Side-chain swaps in a nanobody against a UPF0033 domain-containing protein

The target is a bacterial UPF0033 domain-containing protein.

Target sequence: MAKTQDTAALSIRQVKAFLDITDVTCPLTFVKAQAALEELEAGQVLEIRLSEGEPIQNVPHSLKDEGHKILEASLNKDGTFTLFVAKNGL

Starting nanobody: EVQLVESGGGLVQPGGSLRLSCAASDYTFSRANMGWYRQAPGKGREFVAAISIIGDINYADSVKGRFTISRDNSKNTVYLQMNSLRAEDTAVYYCAASLRLTGPFEYWGQGTQVTVSS

In silico complex, binder last:
């Protein structure tokens, strides 16, 4: 099954940085996420807090298009989302 | 407390259509990982369709091109549009939800019967 499931759990425990972009709208959400990832090394994990709607629908796909890996996404009780992203190796 | 309630099942002729609805009691669950499973008598529960927390959609091969999953967050509802129904689609259909992209579905509805028969 999902070989990456155990790897994702280990990587989430090693979160290197946190970004809350619930106070901005697209495309600034993606721009800020990409800037935060540029400060990391390949394989390091960024935790992102996102709003419902356009951010959770668009940011994960835009980051995947840049080669990053979505390790996990979860729905928080307040209606926001938490996203764990591993920076690509480039 | 999360409750998922399926509706829209019934008796339909082969080639017909039905639209299943899954209403979530907590409005945030319509935004979760949502899926449809089905179980025919004497068989195991099988995956039908899912729409993920990040909006990715997946279908079982047996229903691709005939079934469409969608959601309406303003109504806290997930739909399964079933077209070109066949006898082998006869089953109890279950709505399922998970709050995380990875891992098993943890919340299940009670099911709605779909019967495809002449």
């Amino acid at each position: 099954m999902a070989k990456t499931q155990d790897t994702a759990a280990l990587s989430i425990r090693q979160v290197k940085a946190f970004l809350d972009i619930t106070d901005v709208t697209c495309p600034l959400t993606f721009v800020k996420a990409q800037a935060a990832l540029e400060e990391l090394e390949a394989g390091q994990v960024l935790e992102i807090r996102l709003s419902e709607g356009e951010p959770i629908q668009n940011v994960p796909h835009s980051l995947k298009d840049e080669g990053h890996k979505i390790l996990e996404a979860s729905l928080n009780k307040d209606g926001t989302f938490t996203l764990f992203v591993a920076k690509n190796g480039l | 407390e999360v409750q998922l309630v399926e509706s829209g099942g019934g008796l339909v002729q082969p080639g017909g259509s039905l639209r299943l609805s899954c209403a979530a009691s907590d409005y945030t669950f319509s935004r979760a990982n949502m899926g449809w499973y089905r179980q025919a008598p004497g068989k195991g529960r099988e995956f039908v369709a899912a729409i993920s927390i990040i909006g990715d959609i997946n279908y079982a091969d047996s229903v691709k091109g005939r079934f469409t999953i969608s959601r309406d967050n303003s109504k806290n509802t997930v739909y399964l549009q079933m077209n070109s129904l066949r006898a082998e689609d006869t089953a109890v259909y279950y709505c399922a939800a998970s709050l995380r992209l990875t891992g098993p579905f943890e919340y299940w509805g009670q099911g709605t019967q779909v019967t495809v028969s002449s």

Every structure, contact and ranking described here is computed by a structure prediction model; none of it has been measured in an assay.

The starting nanobody serves as the first reference, with residues numbered sequentially along each chain. What happens when it takes D56E/T102D? Asp56, in the second binding loop (CDR2), hydrogen-bonds to the target's His61 and forms a salt bridge with its Lys64. Thr102, in the third loop (CDR3), lies against the target's Glu72 and hydrogen-bonds to it through both side chain and backbone.

Result: The variant ranks far lower, and the reference stays as it is. The model finds no reliable placement for either new residue. One likely factor is that Asp102 brings a negative charge towards Glu72, which is also negative. D56E keeps its charge, so its share of the loss is unclear.

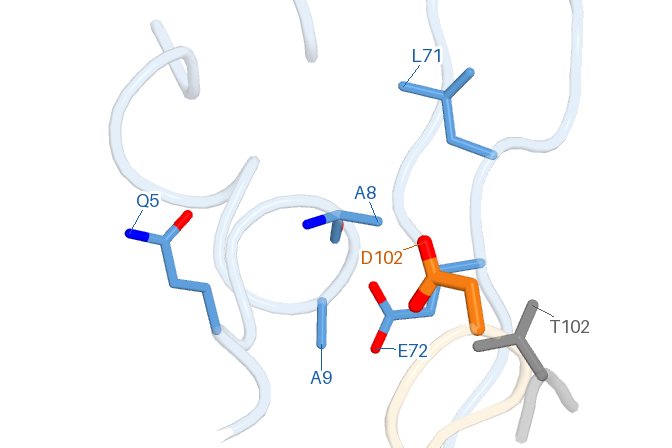
Close-up of T102D with target residues including Leu71 and Glu72; the old side chain is gray, the new one orange and the target's residues blue. Throughout, dashed lines are the polar contacts of just the one model drawn; the description keeps to bonds found in a majority of the models.

How does the same reference respond to R31M/L101P? Arg31, in the first loop (CDR1), touches the target's Glu52 and Phe81 and forms a salt bridge with Glu52. Leu101, in CDR3, rests on the target's Glu72 and Ala73, and its backbone hydrogen-bonds to both.

Result: Affinity is expected to be greatly reduced, so neither swap is kept. No dependable contacts are predicted at either position. Met31 has no charge to offer Glu52, and proline restricts the backbone at a position that relies on backbone bonds; either could contribute.

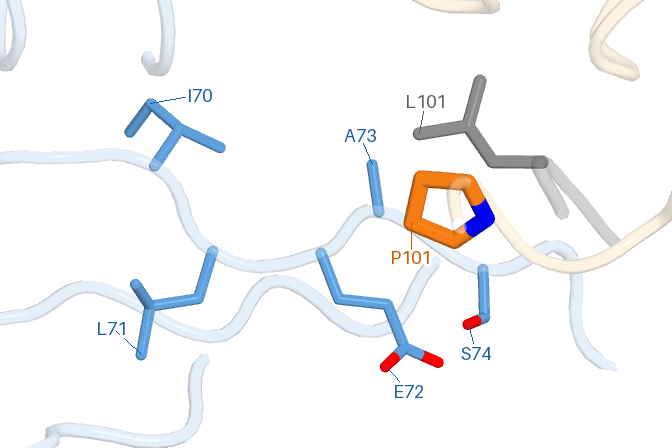
Close-up of L101P beside the target's Glu72, Ala73 and neighboring residues.

Can bulkier or greasier side chains serve in R31Y/A32V/L99F? Arg31 has its salt bridge with the target's Glu52, while Ala32, also in CDR1, only grazes Leu75. Leu99, in CDR3, lies against Leu75 and pairs with it backbone to backbone.

Result: This variant also ranks far lower, and the reference is unchanged. The predicted pose is too uncertain to say what the new residues touch. Losing the positive charge at position 31 probably hurts, but the three swaps cannot be separated.

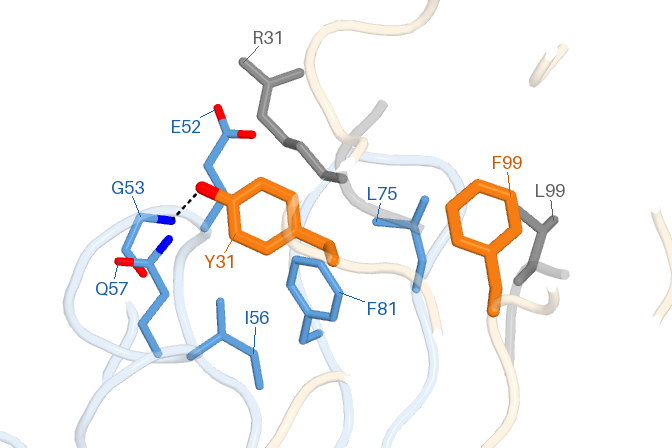
Close-up of R31Y and L99F with target residues including Glu52, Leu75 and Phe81.

What does F29P/L101M/E106Q do? Phe29, in CDR1, barely reaches the target's Leu75. Leu101 lies on Glu72 and Ala73 and holds both through its backbone. Glu106, in CDR3, has no steady contact with the target.

Result: The variant is expected to enhance affinity, and all three swaps carry forward into a new reference. Met101 keeps the backbone bonds and the contacts with Glu72 and Ala73, and adds Ile70. Its long, flexible, nonpolar side chain plausibly suits that neighbor. Pro29 and Gln106 make no steady target contacts, though their effects are not isolated.

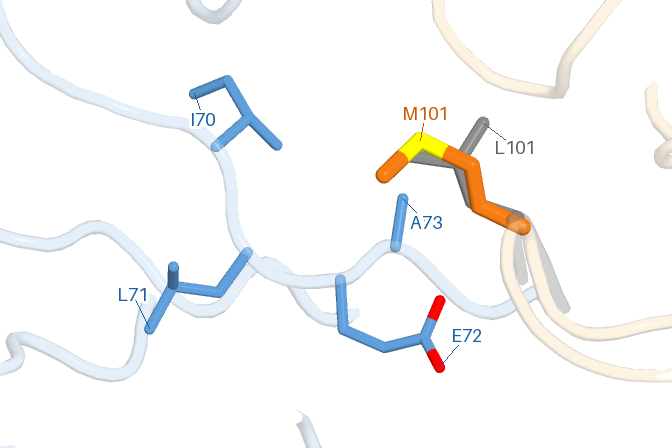
Close-up of L101M with the target's Ile70, Leu71, Glu72 and Ala73.

With that reference, what follows from I54V/D56K? Ile54, in CDR2, sits on the target's Pro60 and Ile70. Asp56 forms a salt bridge with Lys64.

Result: Rank falls a long way, and the reference keeps both original residues. The new interface is not predicted with any confidence. D56K replaces an attractive charge pair with two positive charges, Lys56 and the target's Lys64, which would be expected to repel.

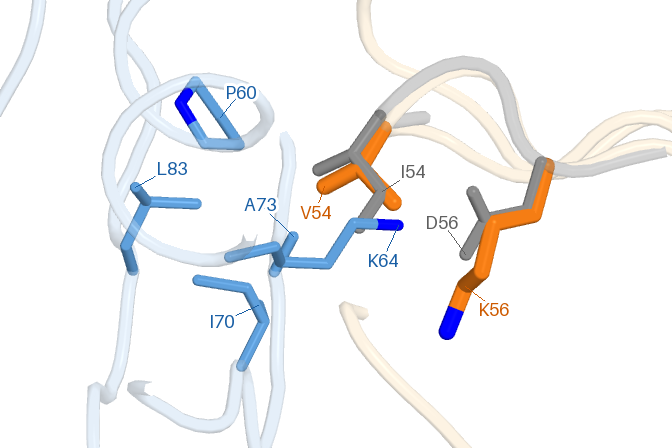
Close-up of I54V and D56K, laid onto the reference's pose, with target residues including Pro60, Lys64 and Ile70.

Does I54V fare differently when paired with L99F? Ile54 touches the target's Pro60 and Ile70, and Leu99 now holds Leu75 only by backbone-to-backbone hydrogen bonding.

Result: The pair is predicted to be far weaker and is not kept, although much of the local contact survives. Val54 still meets Pro60 and Ile70 and gains a backbone hydrogen bond to Lys64, while Phe99 keeps the backbone pairing and also covers Leu75. Elsewhere, Arg31 loses its salt bridge with the target's Glu52, which may be part of the cost. The contacts at the swapped positions do not explain so large a drop.

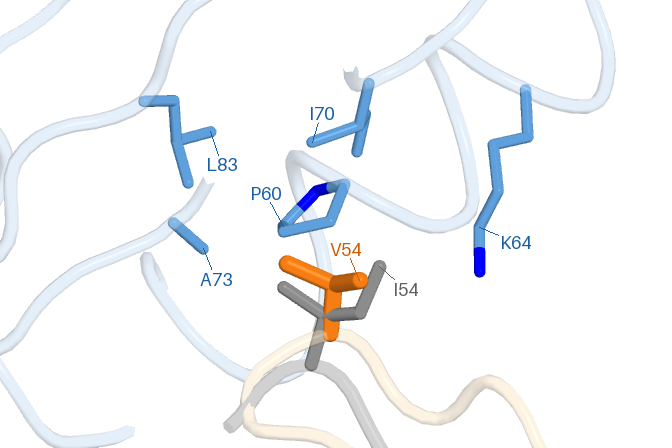
Close-up of I54V with target residues including Pro60, Lys64 and Ile70.

What changes with Y27R/R100K? Tyr27, in CDR1, has no steady target contact. Arg100, in CDR3, forms a salt bridge with the target's Glu72.

Result: The variant ranks higher, and both swaps join the reference. Arg27 forms a salt bridge with the target's Glu52, so a plausible gain is the added pairing of opposite charges. Lys100 still lies against Glu72 but no longer shows the salt bridge, and its own effect cannot be told apart.

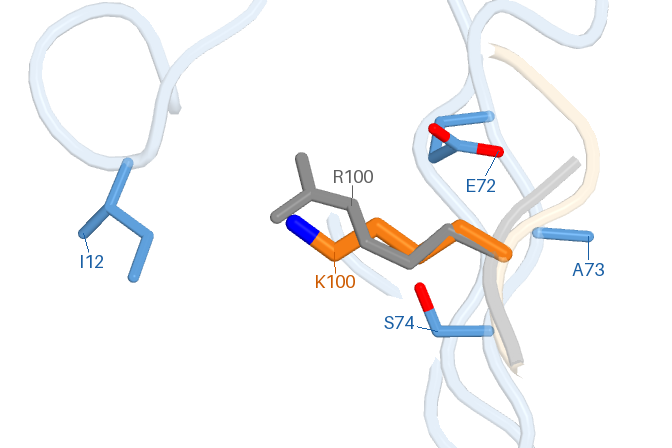
Close-up of R100K with target residues including Glu72, Ala73 and Ser74.

How well does the interface accept I53E/L99N/K100N? Ile53, in CDR2, is in contact with the target's Ile56, Ala73, Ser74 and Phe81. Leu99 pairs with Leu75 through its backbone, and Lys100 lies on Glu72.

Result: A large loss of affinity is expected, and the reference does not change. None of the three new residues is placed reliably. Glu53 puts a charge where Ile53 met the nonpolar Ile56 and Phe81, a likely penalty, though the other two swaps may matter as well.

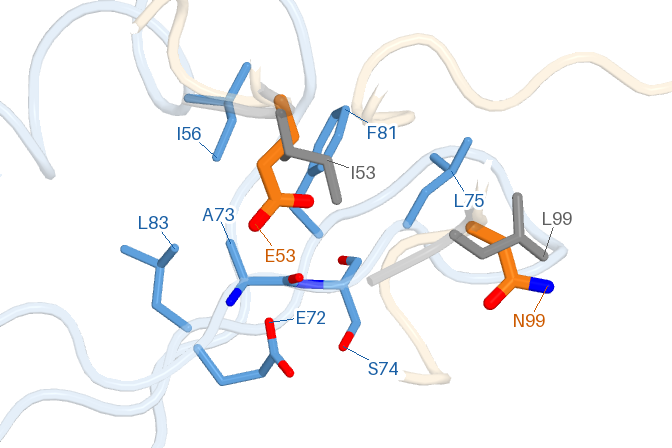
Close-up of I53E and L99N, laid onto the reference's pose, with target residues including Ile56, Leu75 and Phe81.

And if the swaps are I54A/L99R? Ile54 covers part of the target's Pro60 and Ile70, while Leu99 contributes its backbone pairing with Leu75.

Result: The variant ranks far lower and is set aside, with no trustworthy pose for either residue. Alanine is much smaller than isoleucine and probably fills less of the space by Pro60 and Ile70. What Arg99 contributes is unresolved.

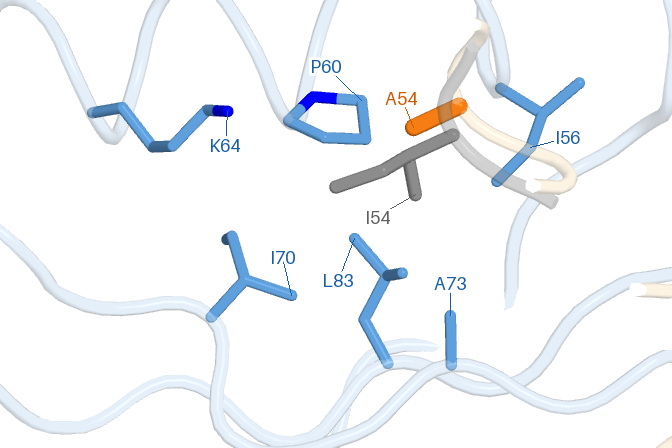
Close-up of I54A, laid onto the reference's pose, with target residues including Pro60 and Ile70.

What does L99N/T102F bring? Leu99 holds the target's Leu75 by its backbone. Thr102 touches Glu72 and bonds to it through both side chain and backbone.

Result: Affinity is expected to improve, and both swaps are carried forward. Asn99 preserves the backbone pairing. Phe102 gives up the side-chain hydrogen bond, keeps the backbone one, and now reaches the target's Leu71 as well as Glu72. Added nonpolar contact with Leu71 is a reasonable explanation, but the two swaps are not tested apart.

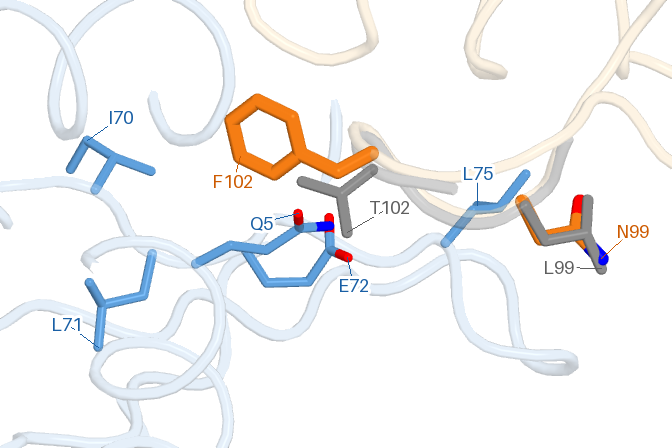
Close-up of T102F and L99N with target residues including Leu71, Glu72 and Leu75.

Can this reference accommodate R31N/I53H/N99F? Arg31 touches the target's Glu52, Leu75 and Phe81 and keeps its salt bridge with Glu52. Ile53 meets Ile56, Ala73, Ser74 and Phe81, and Asn99 pairs with Leu75 by backbone.

Result: It ranks far lower, so all three original residues stay. The model commits to no clear position for the replacements. Asn31 lacks the charge that pairs with Glu52, and His53 is more polar than isoleucine; both could plausibly count against it.

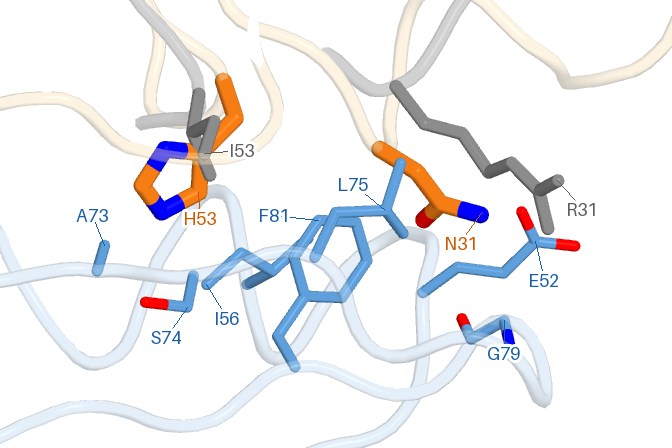
Close-up of I53H and R31N, laid onto the reference's pose, with target residues including Glu52, Ile56 and Phe81.

What about I54A/D56S/N99W? Ile54 rests on the target's Pro60 and His61 and makes a backbone hydrogen bond to His61. Asp56 hydrogen-bonds to His61 and forms a salt bridge with Lys64, and Asn99 has its backbone pairing with Leu75.

Result: The prediction is a severe reduction in affinity, and the reference holds. The new contacts are undefined. Ser56 cannot supply the negative charge that answers Lys64, which is one probable cause among the three swaps.

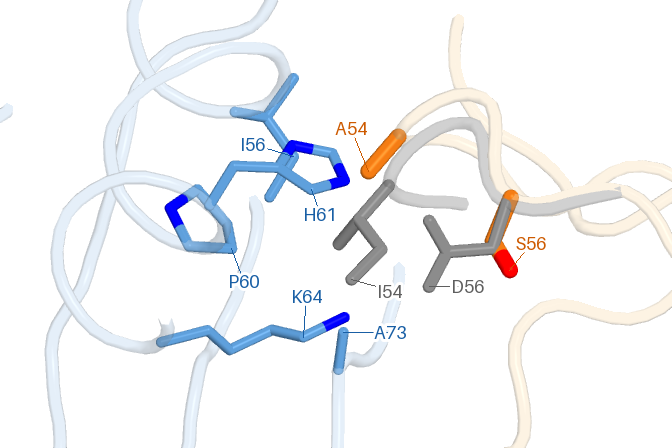
Close-up of I54A and D56S, laid onto the reference's pose, with target residues including Pro60, His61 and Lys64.

Do the close relatives in I54L/F102Y behave like the originals? Ile54 contacts the target's Pro60 and His61, with a backbone bond to His61. Phe102 lies on Leu71 and Glu72 and has a backbone bond to Glu72.

Result: They do not; the variant ranks far lower and is dropped. Leu54 shifts to Pro60, Ile70 and Ala73, and Tyr102 still touches Leu71 and Glu72 but loses its backbone bond. Asp56 also loses its hydrogen bond to the target's His61. These losses may contribute, though they hardly account for the whole drop.

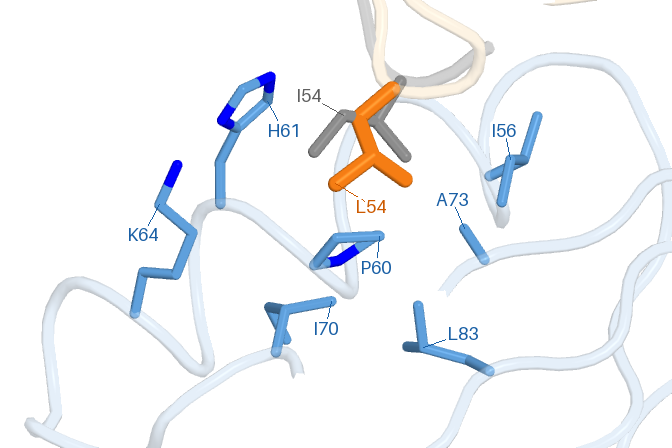
Close-up of I54L with target residues including Pro60, His61 and Ile70.

What if F102Y comes with R31L/K100I? Phe102 has its contacts with the target's Leu71 and Glu72. Arg31 pairs with Glu52 and touches Leu75 and Phe81, and Lys100 lies on Glu72.

Result: Affinity is expected to be much reduced, and no swap is retained. Tyr102 keeps every listed contact this time, but Leu31 only brushes Leu75 and Ile100 has slight contact with Glu72, Ala73 and Ser74. The salt bridge from Arg27 to the target's Glu52 disappears too. Loss of positive charge facing acidic residues is the likeliest reason.

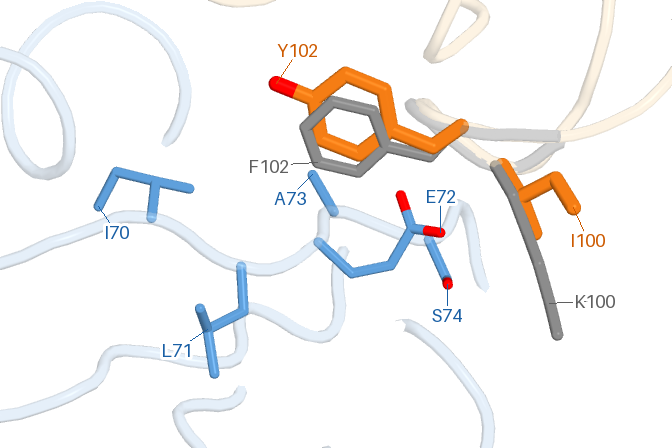
Close-up of F102Y and K100I with target residues including Leu71, Glu72 and Ala73.

Where does D56H/N99R lead? Asp56 bonds to the target's His61 and pairs with the charge on Lys64, while Asn99 holds Leu75 through its backbone.

Result: Far down the ranking, so the reference stands. Neither new side chain has a confident placement. Histidine lacks aspartate's negative charge, so the attraction to Lys64 is probably lost; Arg99 may add to the harm.

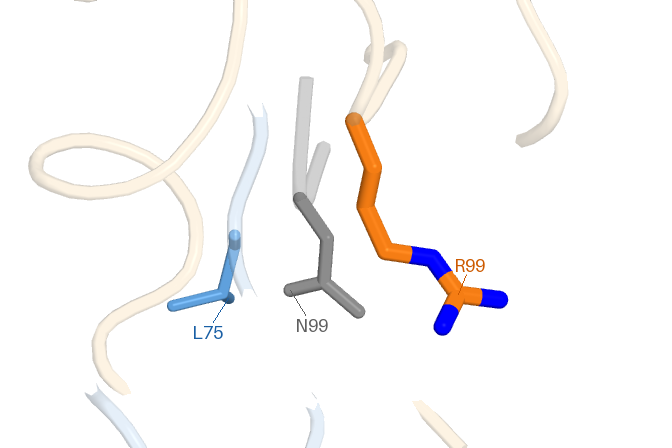
Close-up of N99R beside the target's Leu75.

How does the reference take I53N/F102L? Ile53 touches the target's Ile56, Ala73, Ser74 and Phe81. Phe102 covers Leu71 and Glu72 and has its backbone bond to Glu72.

Result: The variant is predicted to bind far more weakly, and the reference remains. Its interface is poorly defined. Asn53 puts a polar side chain among nonpolar neighbors, a likely cost, while Leu102 stays nonpolar but lacks the aromatic ring.

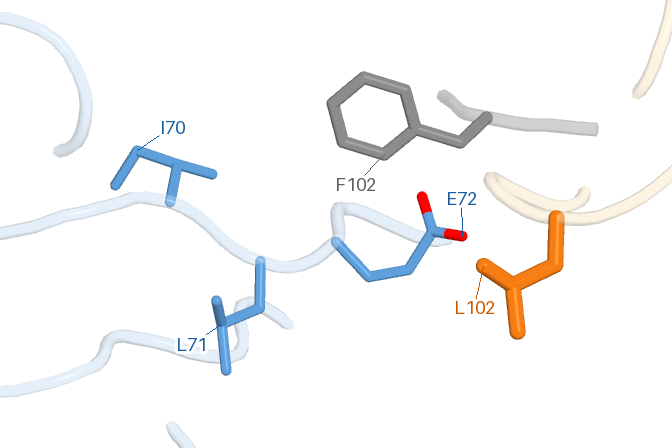
Close-up of F102L, laid onto the reference's pose, with the target's Ile70, Leu71 and Glu72.

The best design overall is therefore the reference formed by L99N/T102F on top of the earlier gains. It differs from the start by Y27R/F29P/L99N/R100K/L101M/T102F/E106Q and is predicted, with a confident interface, to rank far higher than the starting nanobody.

Best design: EVQLVESGGGLVQPGGSLRLSCAASDRTPSRANMGWYRQAPGKGREFVAAISIIGDINYADSVKGRFTISRDNSKNTVYLQMNSLRAEDTAVYYCAASNKMFGPFQYWGQGTQVTVSS

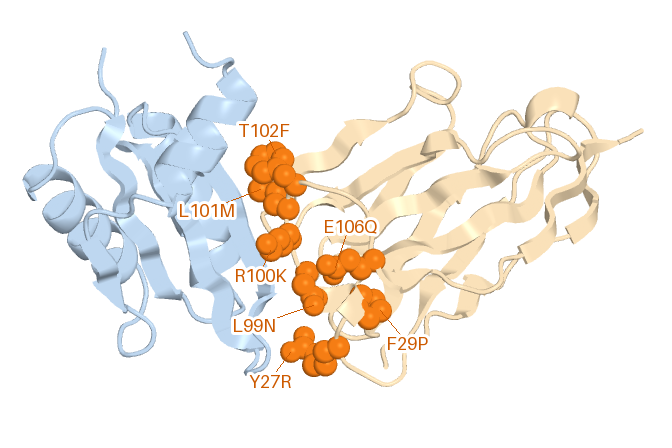
The whole complex, with the target pale blue, the binder pale orange and the side chains that differ from the start shown as orange spheres.

What, then, does this target want from a binder? The predictions favor positive charge in CDR1 facing the target's Glu52: Arg31 stays, Arg27 joins it, and Met, Tyr, Asn and Leu at position 31 all appear in losing variants. In CDR2, they favor isoleucine at 53, against Ile56 and Phe81, and at 54, by Pro60. Polar or charged swaps at 53 fail, as do Val, Ala and Leu at 54. Asp56 suits His61 and Lys64; Glu, Lys, Ser and His there all sit in losing variants. In CDR3, position 99 works mainly through its backbone, and Asn is accepted in the best design. Lys100 faces Glu72, Met101 offers a flexible nonpolar side chain while its backbone holds Glu72 and Ala73, and Phe102 covers Leu71. The things to avoid are negative charge near Glu72, positive charge near Lys64, and proline at 101. Because every variant combines swaps, these are well-supported leanings of the model, not proven effects of single residues.